The target is an acylphosphatase from Alphaproteobacteria.

Target sequence: MEYFSGRLGLGGASERAAEIRFEGVLGPSFVDFVMARATRLGLKGWIQDIGPSVLVLVEGPEALVDSFEITCSLGPIASRVDSWVRSDRSPGLNTVGFERRH

Starting nanobody, numbered sequentially along the chain: QVQLQESGGGLVQAGGSLRLSCAASGNTSSIYAMGWYRQAPGKEREFVASIRLDGITRYADSVKGRFTISRDNAKNTVYLQMNSLKPEDTAVYYCAVAALDDDDPLLFDQYWGQGTQVTVSS

Backbone model:
């Protein structure tokens, strides 16, 4: 068995990628909030407002991705997140930092 | 800095009720939202309920109608009333607080309690 709690043969810290779809009354204030949070945490990925949803793809250390999801689910006061769904993805994004897509 | 102290966990039979409490202390004037997450053995931590400073509440679908979150602003305490408990509600329940960052109002700092065990026996 090659699965230990340790790091034998696997290298560094756990990287995670996740797609998160947000629903609600989101708007530009939500996009700005997500951009600020991702940049603060040094995460890679992108955000796209695809009305009525906002789609986010995010990659980084597992703890920071989890923290990002939690914070974004609250949203800034001008937004109301009604629901969100996270789907894990394989890491390997090629973005330079965190980008806004139109 | 915000410190969190949970209480109210325990062992209860299915169909029973428990009330969780989480008291916040320290720099509580910056608290934006308080809430509850849970983690069952072998599973990832999942959202249960939250309440924002403007009173907006959110619930996970699995607990809607059974759980009620409420907040006593004077005591900086959040409560989770859990009714009609099921064995699948068995988990460690974590209190969580989002506080506004002193330097950037678009950012939150996250604080977590140590967790309290809830065990629902069939």
């Amino acid at each position: 068995m090659e699965y230990f709690s340790g790091r034998l043969g696997l290298g560094g810290a756990s990287e995670r990628a996740a797609e998160i779809r947000f629903e609600g009354v989101l708007g530009p204030s939500f996009v700005d909030f997500v951009m600020a949070r991702a940049t603060r945490l040094g995460l890679k990925g992108w955000i796209q407002d695809i009305g009525p949803s906002v789609l986010v793809l995010v990659e980084g250390p597992e703890a920071l991705v989890d923290s990002f999801e939690i914070t974004c689910s609250l949203g800034p006061i001008a937004s109301r997140v009604d629901s969100w769904v996270r789907s894990d993805r394989s890491p390997g994004l090629n973005t330079v930092g965190f980008e806004r897509r139109h | 800095q915000v410190q969190l102290q949970e209480s109210g966990g325990g062992l209860v039979q299915a169909g029973g009720s428990l009330r969780l409490s989480c008291a916040a202390s320290g720099n509580t004037s910056s608290i934006y939202a308080m809430g509850w997450y849970r983690q069952a053995p072998g599973k990832e931590r999942e959202f249960v309920a939250s309440i924002r400073l403007d009173g907006i509440t959110r619930y996970a679908d699995s607990v809607k109608g059974r759980f009620t979150i409420s907040r006593d602003n004077a005591k900086n305490t959040v409560y989770l009333q859990m009714n009609s408990l099921k064995p699948e509600d068995t988990a460690v329940y974590y209190c969580a607080v989002a506080a506004l960052d002193d330097d950037d109002p678009l950012l939150f700092d996250q604080y977590w309690g140590q967790g309290t065990q809830v065990t629902v026996s069939s």

Every structure and binding effect described here was computed rather than measured.

## Phe108 to Val

In silico, replacing the binder's Phe108 with Val left affinity far below that of the starting design, the first running best. In CDR3, the phenyl ring had rested against the target's Phe33, Thr71 and Leu74, while its backbone hydrogen-bonded to Arg37. The variant could not be placed reliably on the target. Valine was probably too short to span this largely hydrophobic patch.

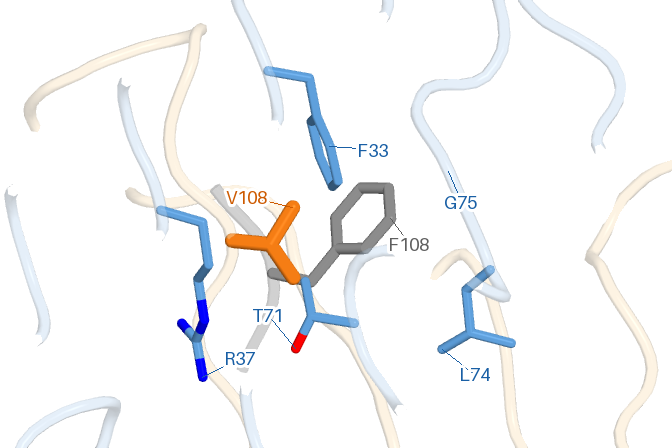
Phe108 to Val near target Phe33, Arg37, Thr71 and Leu74, with the old side chain gray, the new one orange and target residues blue. Each close-up shows one of several predicted models, with close polar atoms joined by dashes; the text counts only contacts that most of the models share.

## Asp54 to Lys

Following replacement of Asp54 with Lys in CDR2, the modelled complex was much less stable. The aspartate had touched the target's Ile77, and no dependable binding geometry emerged with lysine. A positive charge may be unwelcome so near the binder's own Arg52, though the lone contact does not explain so large a loss.

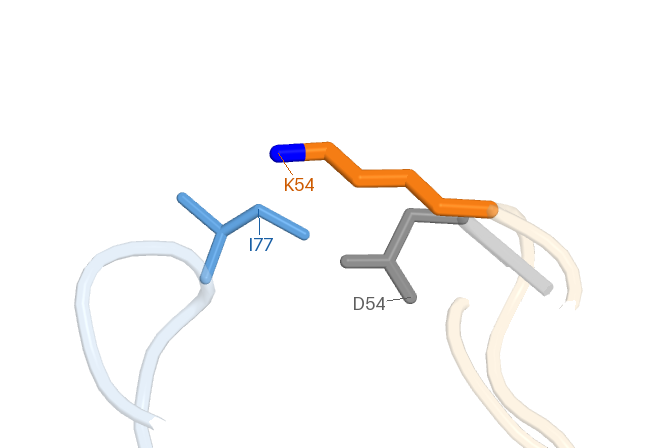
Asp54 to Lys beside target Ile77, with the variant laid onto the earlier design's pose.

## Arg52 to Val

There was reason to expect that replacing Arg52 with Val made binding much weaker. This CDR2 arginine had lain against the target's Ile77 and hydrogen-bonded to the backbone of Leu74, Ile77 and Ser79. Arginine suits exposed backbone because it can donate to several carbonyl oxygens at once. A valine side chain cannot, which may be why the variant found no convincing fit.

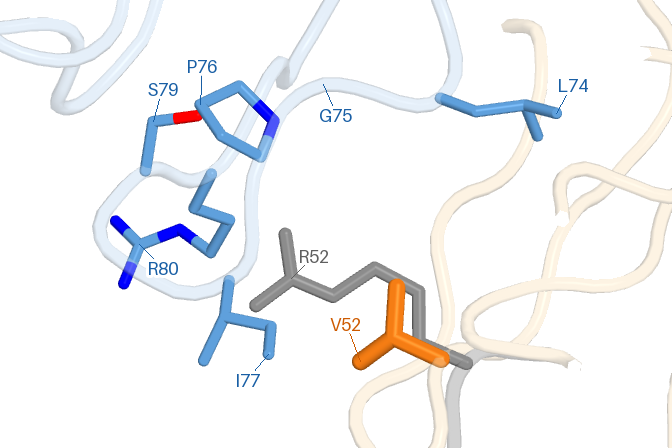
Arg52 to Val beside the target stretch from Leu74 to Arg80.

## Tyr32 to Arg and Leu107 to Asn

With Tyr32 replaced by Arg and Leu107 by Asn, computed affinity fell far below the running best. Tyr32, in CDR1, had covered the target's Ile77 and hydrogen-bonded to the backbone of Gly75 and Ile77. Leu107, in CDR3, had leaned on the target's Ala36 and Arg40. Both replacements made a contact surface more polar, but the variant's placement was uncertain and the loss cannot be assigned to either alone.

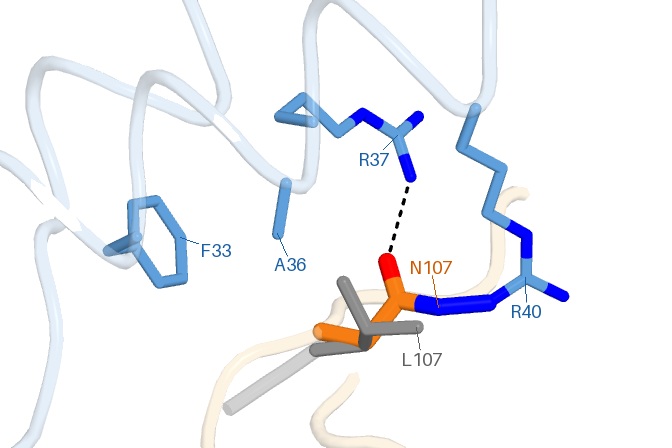
Leu107 to Asn near target Phe33, Ala36, Arg37 and Arg40.

## Leu53 to Phe

After replacement of Leu53 with Phe in CDR2, the predicted complex was less stable. Leucine had only grazed the target's Ile77. The larger ring made fuller contact, but the binder's Arg52 and Asp54 both lost their packing against that same residue. The new contact seems to have come at its neighbors' expense.

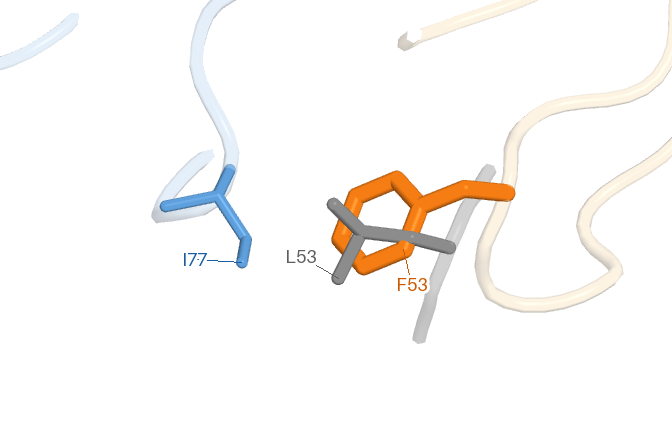
Leu53 to Phe beside target Ile77.

## Arg52 to Tyr

Replacing Arg52 with Tyr was expected to weaken binding greatly. As with valine, no trustworthy complex emerged. Tyrosine is large and can donate a hydrogen bond, but its rigid ring and hydroxyl probably could not reproduce arginine's grip on the backbone of the target's Leu74, Ile77 and Ser79.

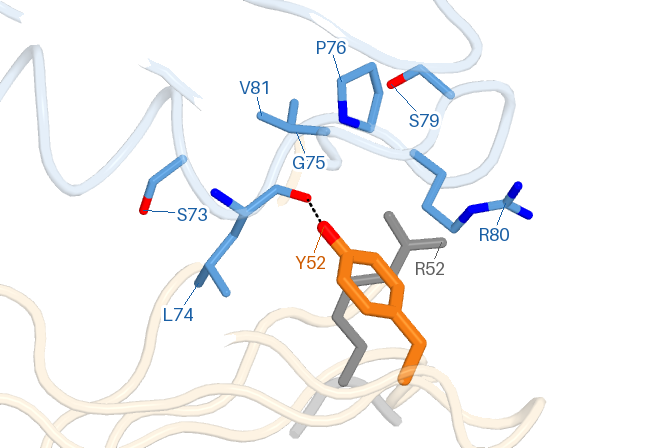
Arg52 to Tyr near target Ser73, Leu74, Gly75, Pro76 and Ser79.

## Gln110 to Leu

In silico, the Gln110 to Leu variant's affinity improved, and it became the running best. The CDR3 glutamine had hydrogen-bonded to the target's Ser67 and Thr71 and touched Ile70. Leucine gave up those bonds and nestled against all of these helix residues. Elsewhere, the binder's Tyr32 reached the target's Leu74, and the binder's Asp104 formed a salt bridge with Arg40.

Burying a polar group means stripping away its water, a cost that hydrogen bonds do not always repay. Nonpolar contact beside Ile70 appears to have been the better bargain.

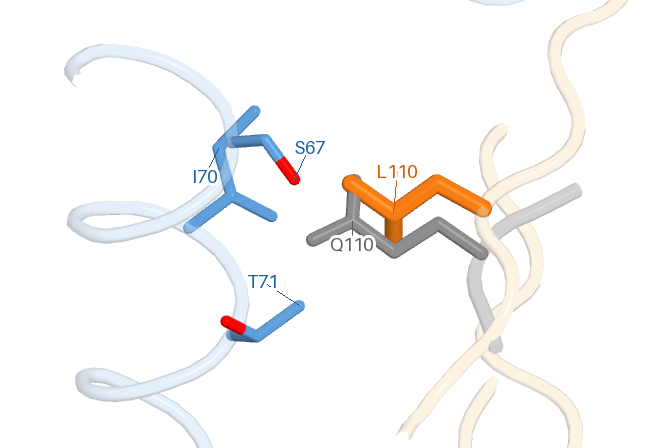
Gln110 to Leu against target Ser67, Ile70 and Thr71.

## Ile56 to Trp

Following replacement of Ile56 with Trp, the modelled complex was more stable, and this variant became the running best, retaining Leu110. In CDR2, isoleucine had touched only the target's Arg80, whereas tryptophan also reached Val81. A broad indole ring suits an arginine side chain and probably covered this strand better.

The binder's Asp104 also settled against the target's Arg40. The gain came even though Phe108 lost touch with the target's Leu74 and Arg52 moved near the like-charged Arg80.

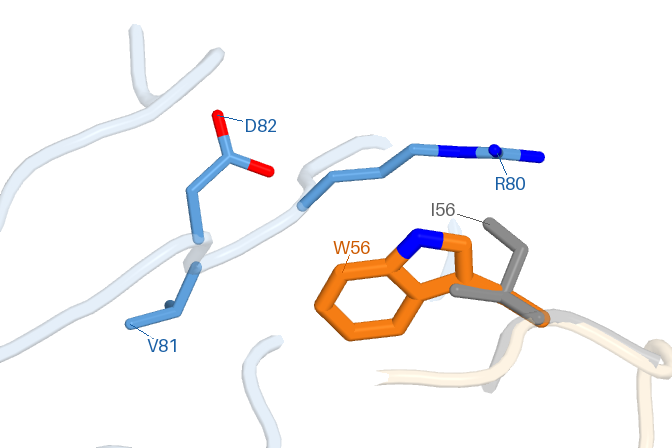
Ile56 to Trp beside target Arg80, Val81 and Asp82.

## Asp101 to Trp and Phe108 to Leu

There was reason to expect that replacing Asp101 with Trp and Phe108 with Leu made binding weaker. Asp101, in CDR3, had made no consistent target contact, while tryptophan lay against Arg40. Leu108 kept contact with the target's Phe33 and Thr71 and added Arg37. However, the binder's Asp104 and Leu106 lost their hold on Arg40, including the salt bridge. Tryptophan may have displaced them, but the two replacements' effects cannot be separated.

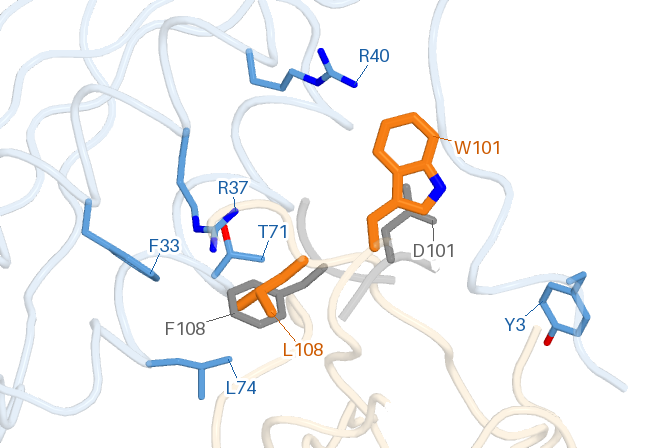
Phe108 to Leu and Asp101 to Trp near target Phe33, Arg37, Arg40 and Thr71.

## Tyr32 to Asp

The Tyr32 to Asp variant's computed affinity dropped far below the running best. Tyrosine had covered the target's Leu74 and Ile77 and hydrogen-bonded to the Gly75 backbone, while aspartate only brushed Ile77. The binder repositioned, Arg52 lost its bond to the Leu74 backbone, and Asp101 took over Asp104's salt bridge to the target's Arg40. A short, charged side chain was likely a poor cover for this hydrophobic surface.

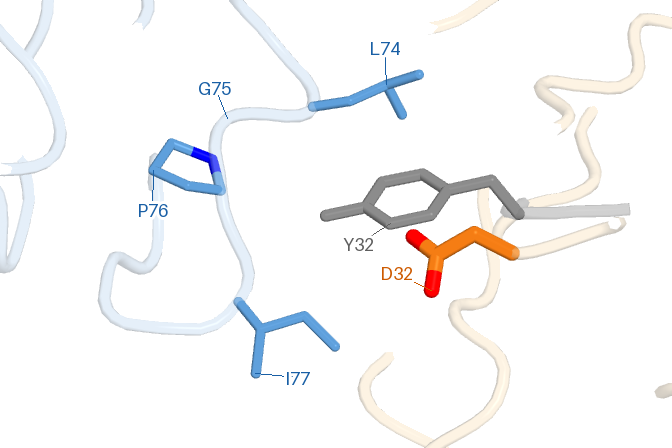
Tyr32 to Asp beside target Leu74, Gly75, Pro76 and Ile77.

## Phe108 to Gln

With Phe108 replaced by Gln, the predicted complex was less stable. Glutamine still reached the target's Phe33 and Thr71, and its backbone hydrogen-bonded to Arg37. But the binder's Tyr32 lost contact with Leu74, and Asp104 and Leu106 no longer rested against Arg40. A flexible amide probably supported the surrounding interface less well than a flat nonpolar ring.

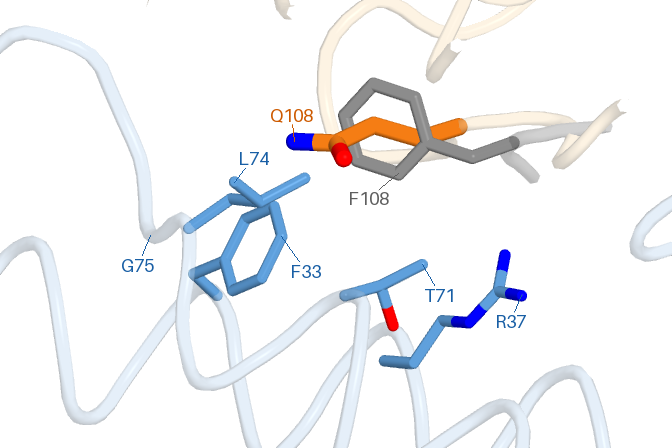
Phe108 to Gln near target Phe33, Arg37, Thr71 and Leu74.

## Arg58 to His

Replacing Arg58 with His in CDR2 was expected to weaken binding. Arginine had hydrogen-bonded to the backbone of the target's Ser73 and Val81 while lying along Ser73, Asp82 and Trp84. Histidine stayed against Asp82 and Trp84 but bonded to the Asp82 backbone instead. It was apparently too short to bridge the helix and the strand.

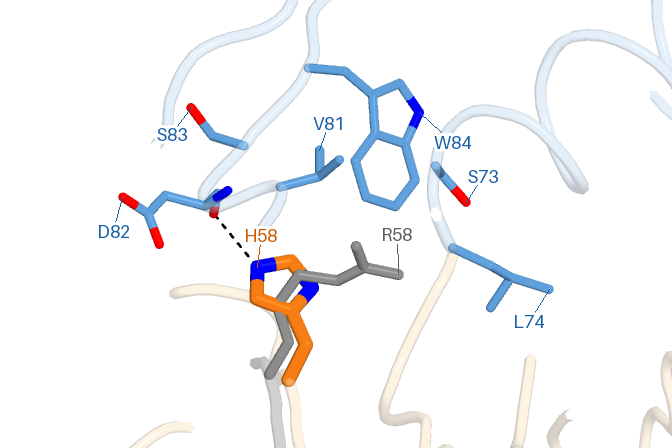
Arg58 to His near target Ser73, Val81, Asp82 and Trp84.

## Leu110 to Gly

In silico, the Leu110 to Gly variant's affinity declined steeply relative to the running best. Contact with the target's Ser67 and Ile70 vanished, leaving a faint touch on Phe4. The binder sat differently, and its Arg52 lost hydrogen bonds to the backbone of the target's Leu74 and Pro76. Removing the side chain probably left a gap and loosened CDR3, with effects across the interface.

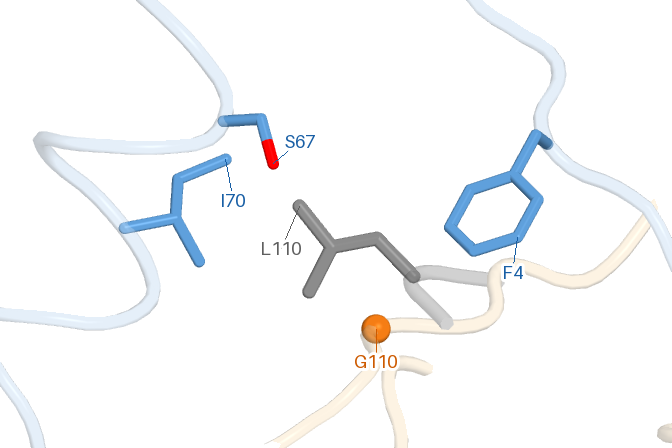
Leu110 to Gly near target Phe4, Ser67 and Ile70.

## Phe108 to Tyr

Following replacement of Phe108 with Tyr, the modelled complex was less stable. Tyrosine retained the target's Phe33 and Thr71, reached Leu74, and hydrogen-bonded to Arg37 and the Gly75 backbone. Yet the binder moved: Tyr32 left the target's Leu74, Asp104 lost packing against Arg40, and Leu106 lost its backbone bond to Arg37. Accommodating the hydroxyl may have cost more than the new contacts returned.

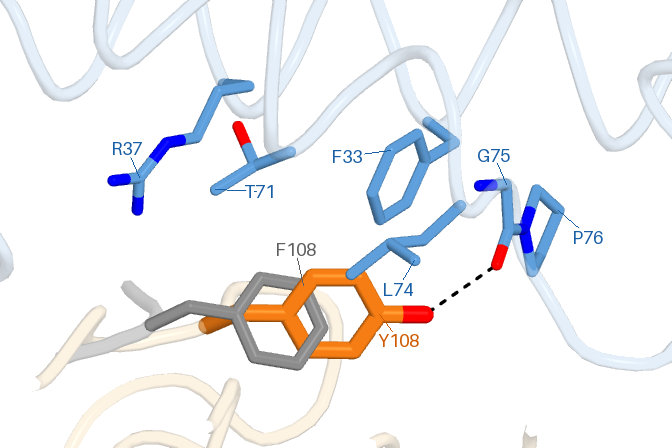
Phe108 to Tyr near target Phe33, Arg37, Thr71, Leu74 and Gly75.

## Trp56 to Ile and Phe108 to Leu

There was reason to expect that returning Trp56 to Ile while replacing Phe108 with Leu made binding weaker. Ile56 kept the target's Arg80 but lost Val81, and Leu108 traded Phe33 for Arg37 while keeping Thr71. The binder's Asp104 and Leu106 also lost packing against Arg40. The result agreed with the earlier preference for Trp56, so it does not establish what Leu108 did alone.

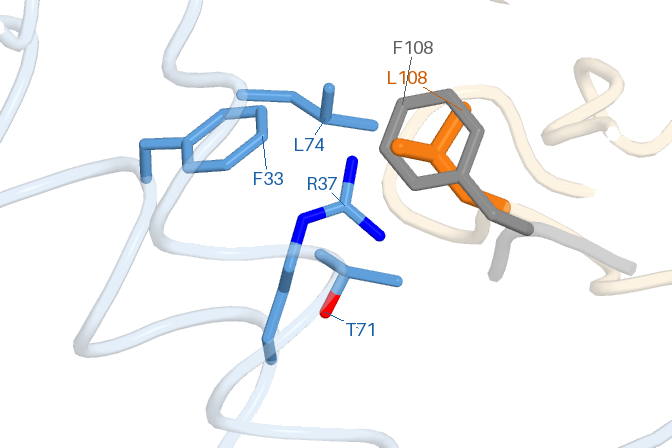
Phe108 to Leu near target Phe33, Arg37, Thr71 and Leu74.

## Ala33 to Pro

The computed affinity of the Ala33 to Pro variant fell far short of the running best. Both residues touched the target's Leu74 from CDR1, but with proline the binder changed position. Its Tyr32 lost the Leu74 contact and the Gly75 backbone bond, and Arg52 lost its bond to the Leu74 backbone. New salt bridges from the binder's Asp54 to Arg80 and Asp101 to Arg40 did not compensate. Proline's constrained backbone may have distorted the loop.

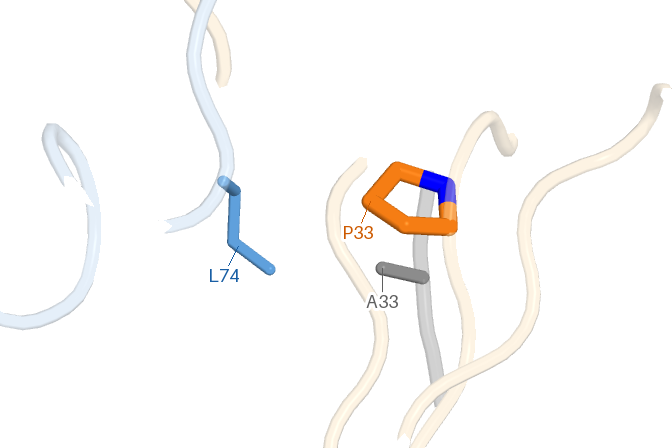
Ala33 to Pro beside target Leu74.

## Leu53 to Val and Leu110 to Phe

Following replacement of Leu53 with Val and Leu110 with Phe, the predicted complex was more stable, and both were carried into the new running best. Val53, like leucine, only skimmed the target's Ile77, and Phe110 kept the contacts with Ser67 and Ile70. The binder's Leu106 gained packing against Arg37, while Phe108 exchanged the target's Phe33 for Leu74. A larger ring at 110 might cover the helix better, but neither replacement was tested alone, and the contacts do not settle the cause.

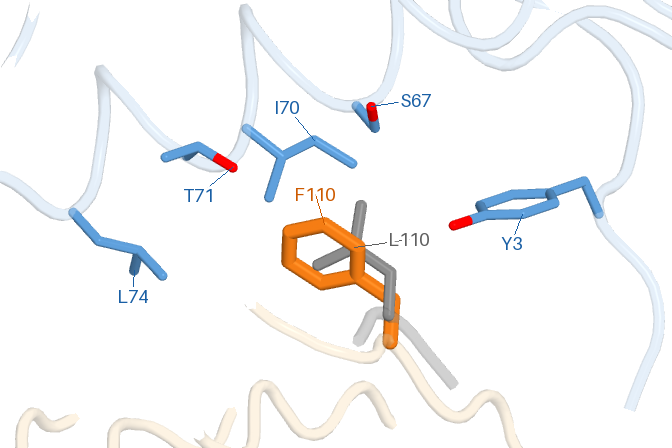
Leu110 to Phe near target Ser67, Ile70, Thr71 and Leu74.

## Tyr111 to His

Replacing Tyr111 with His was expected to make binding neither clearly stronger nor weaker. Neither side chain made lasting contact with the target, which probably explains the tolerance at this CDR3 position. The running best kept its tyrosine.

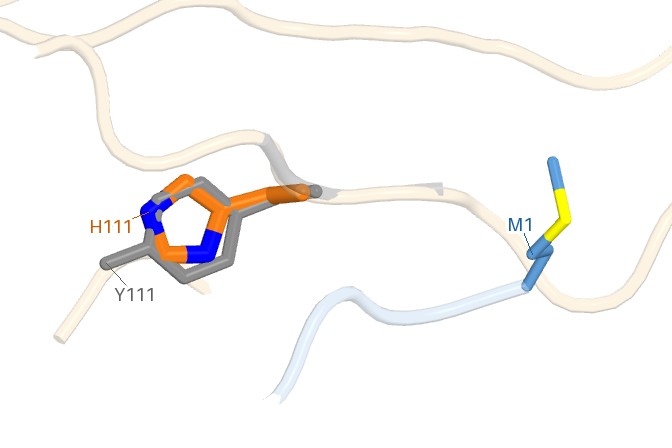
Tyr111 to His near target Met1.

## The resulting design

The best design overall was the variant that introduced Val53 and Phe110. It differed from the start by Leu53 to Val, Ile56 to Trp and Gln110 to Phe. Its predicted binding was far better than the starting design's, and its interface was modelled with confidence.

Final sequence: QVQLQESGGGLVQAGGSLRLSCAASGNTSSIYAMGWYRQAPGKEREFVASIRVDGWTRYADSVKGRFTISRDNAKNTVYLQMNSLKPEDTAVYYCAVAALDDDDPLLFDFYWGQGTQVTVSS

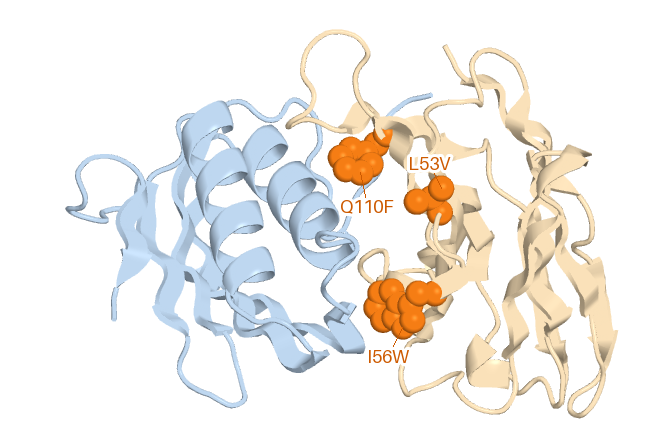
The final complex, with the target pale blue, the binder pale orange and side chains that differ from the start as orange spheres.

## What this target wants

The predictions favor a binder that grips exposed backbone and covers the hydrophobic surface around it. Arg52 bonded to the backbone of the target's Leu74, Pro76, Ile77 and Ser79, and Arg58 linked Ser73 to Val81. Both positions appear to need arginine's reach and hydrogen-bond donors. Nearby, the predictions favor Tyr32 over the target's Leu74 and Ile77, a small Ala33, Asp54 beside Ile77, and a broad Trp56 against Arg80 and Val81.

In CDR3, they favor phenylalanine at 108, against the target's Thr71 and Leu74, and a substantial hydrophobic side chain, leucine or phenylalanine, at 110 against Ser67 and Ile70. The binder's Asp104, Leu106 and Leu107 gathered around the target's Arg40, although their individual contributions were not isolated.

The predictions argue against aspartate at 32, proline at 33, phenylalanine at 53, lysine at 54, glycine at 110, and smaller or more polar residues at 108. They also caution against adding a contact at the expense of established ones, since several variants gained a hydrogen bond or salt bridge and still had weaker predicted binding.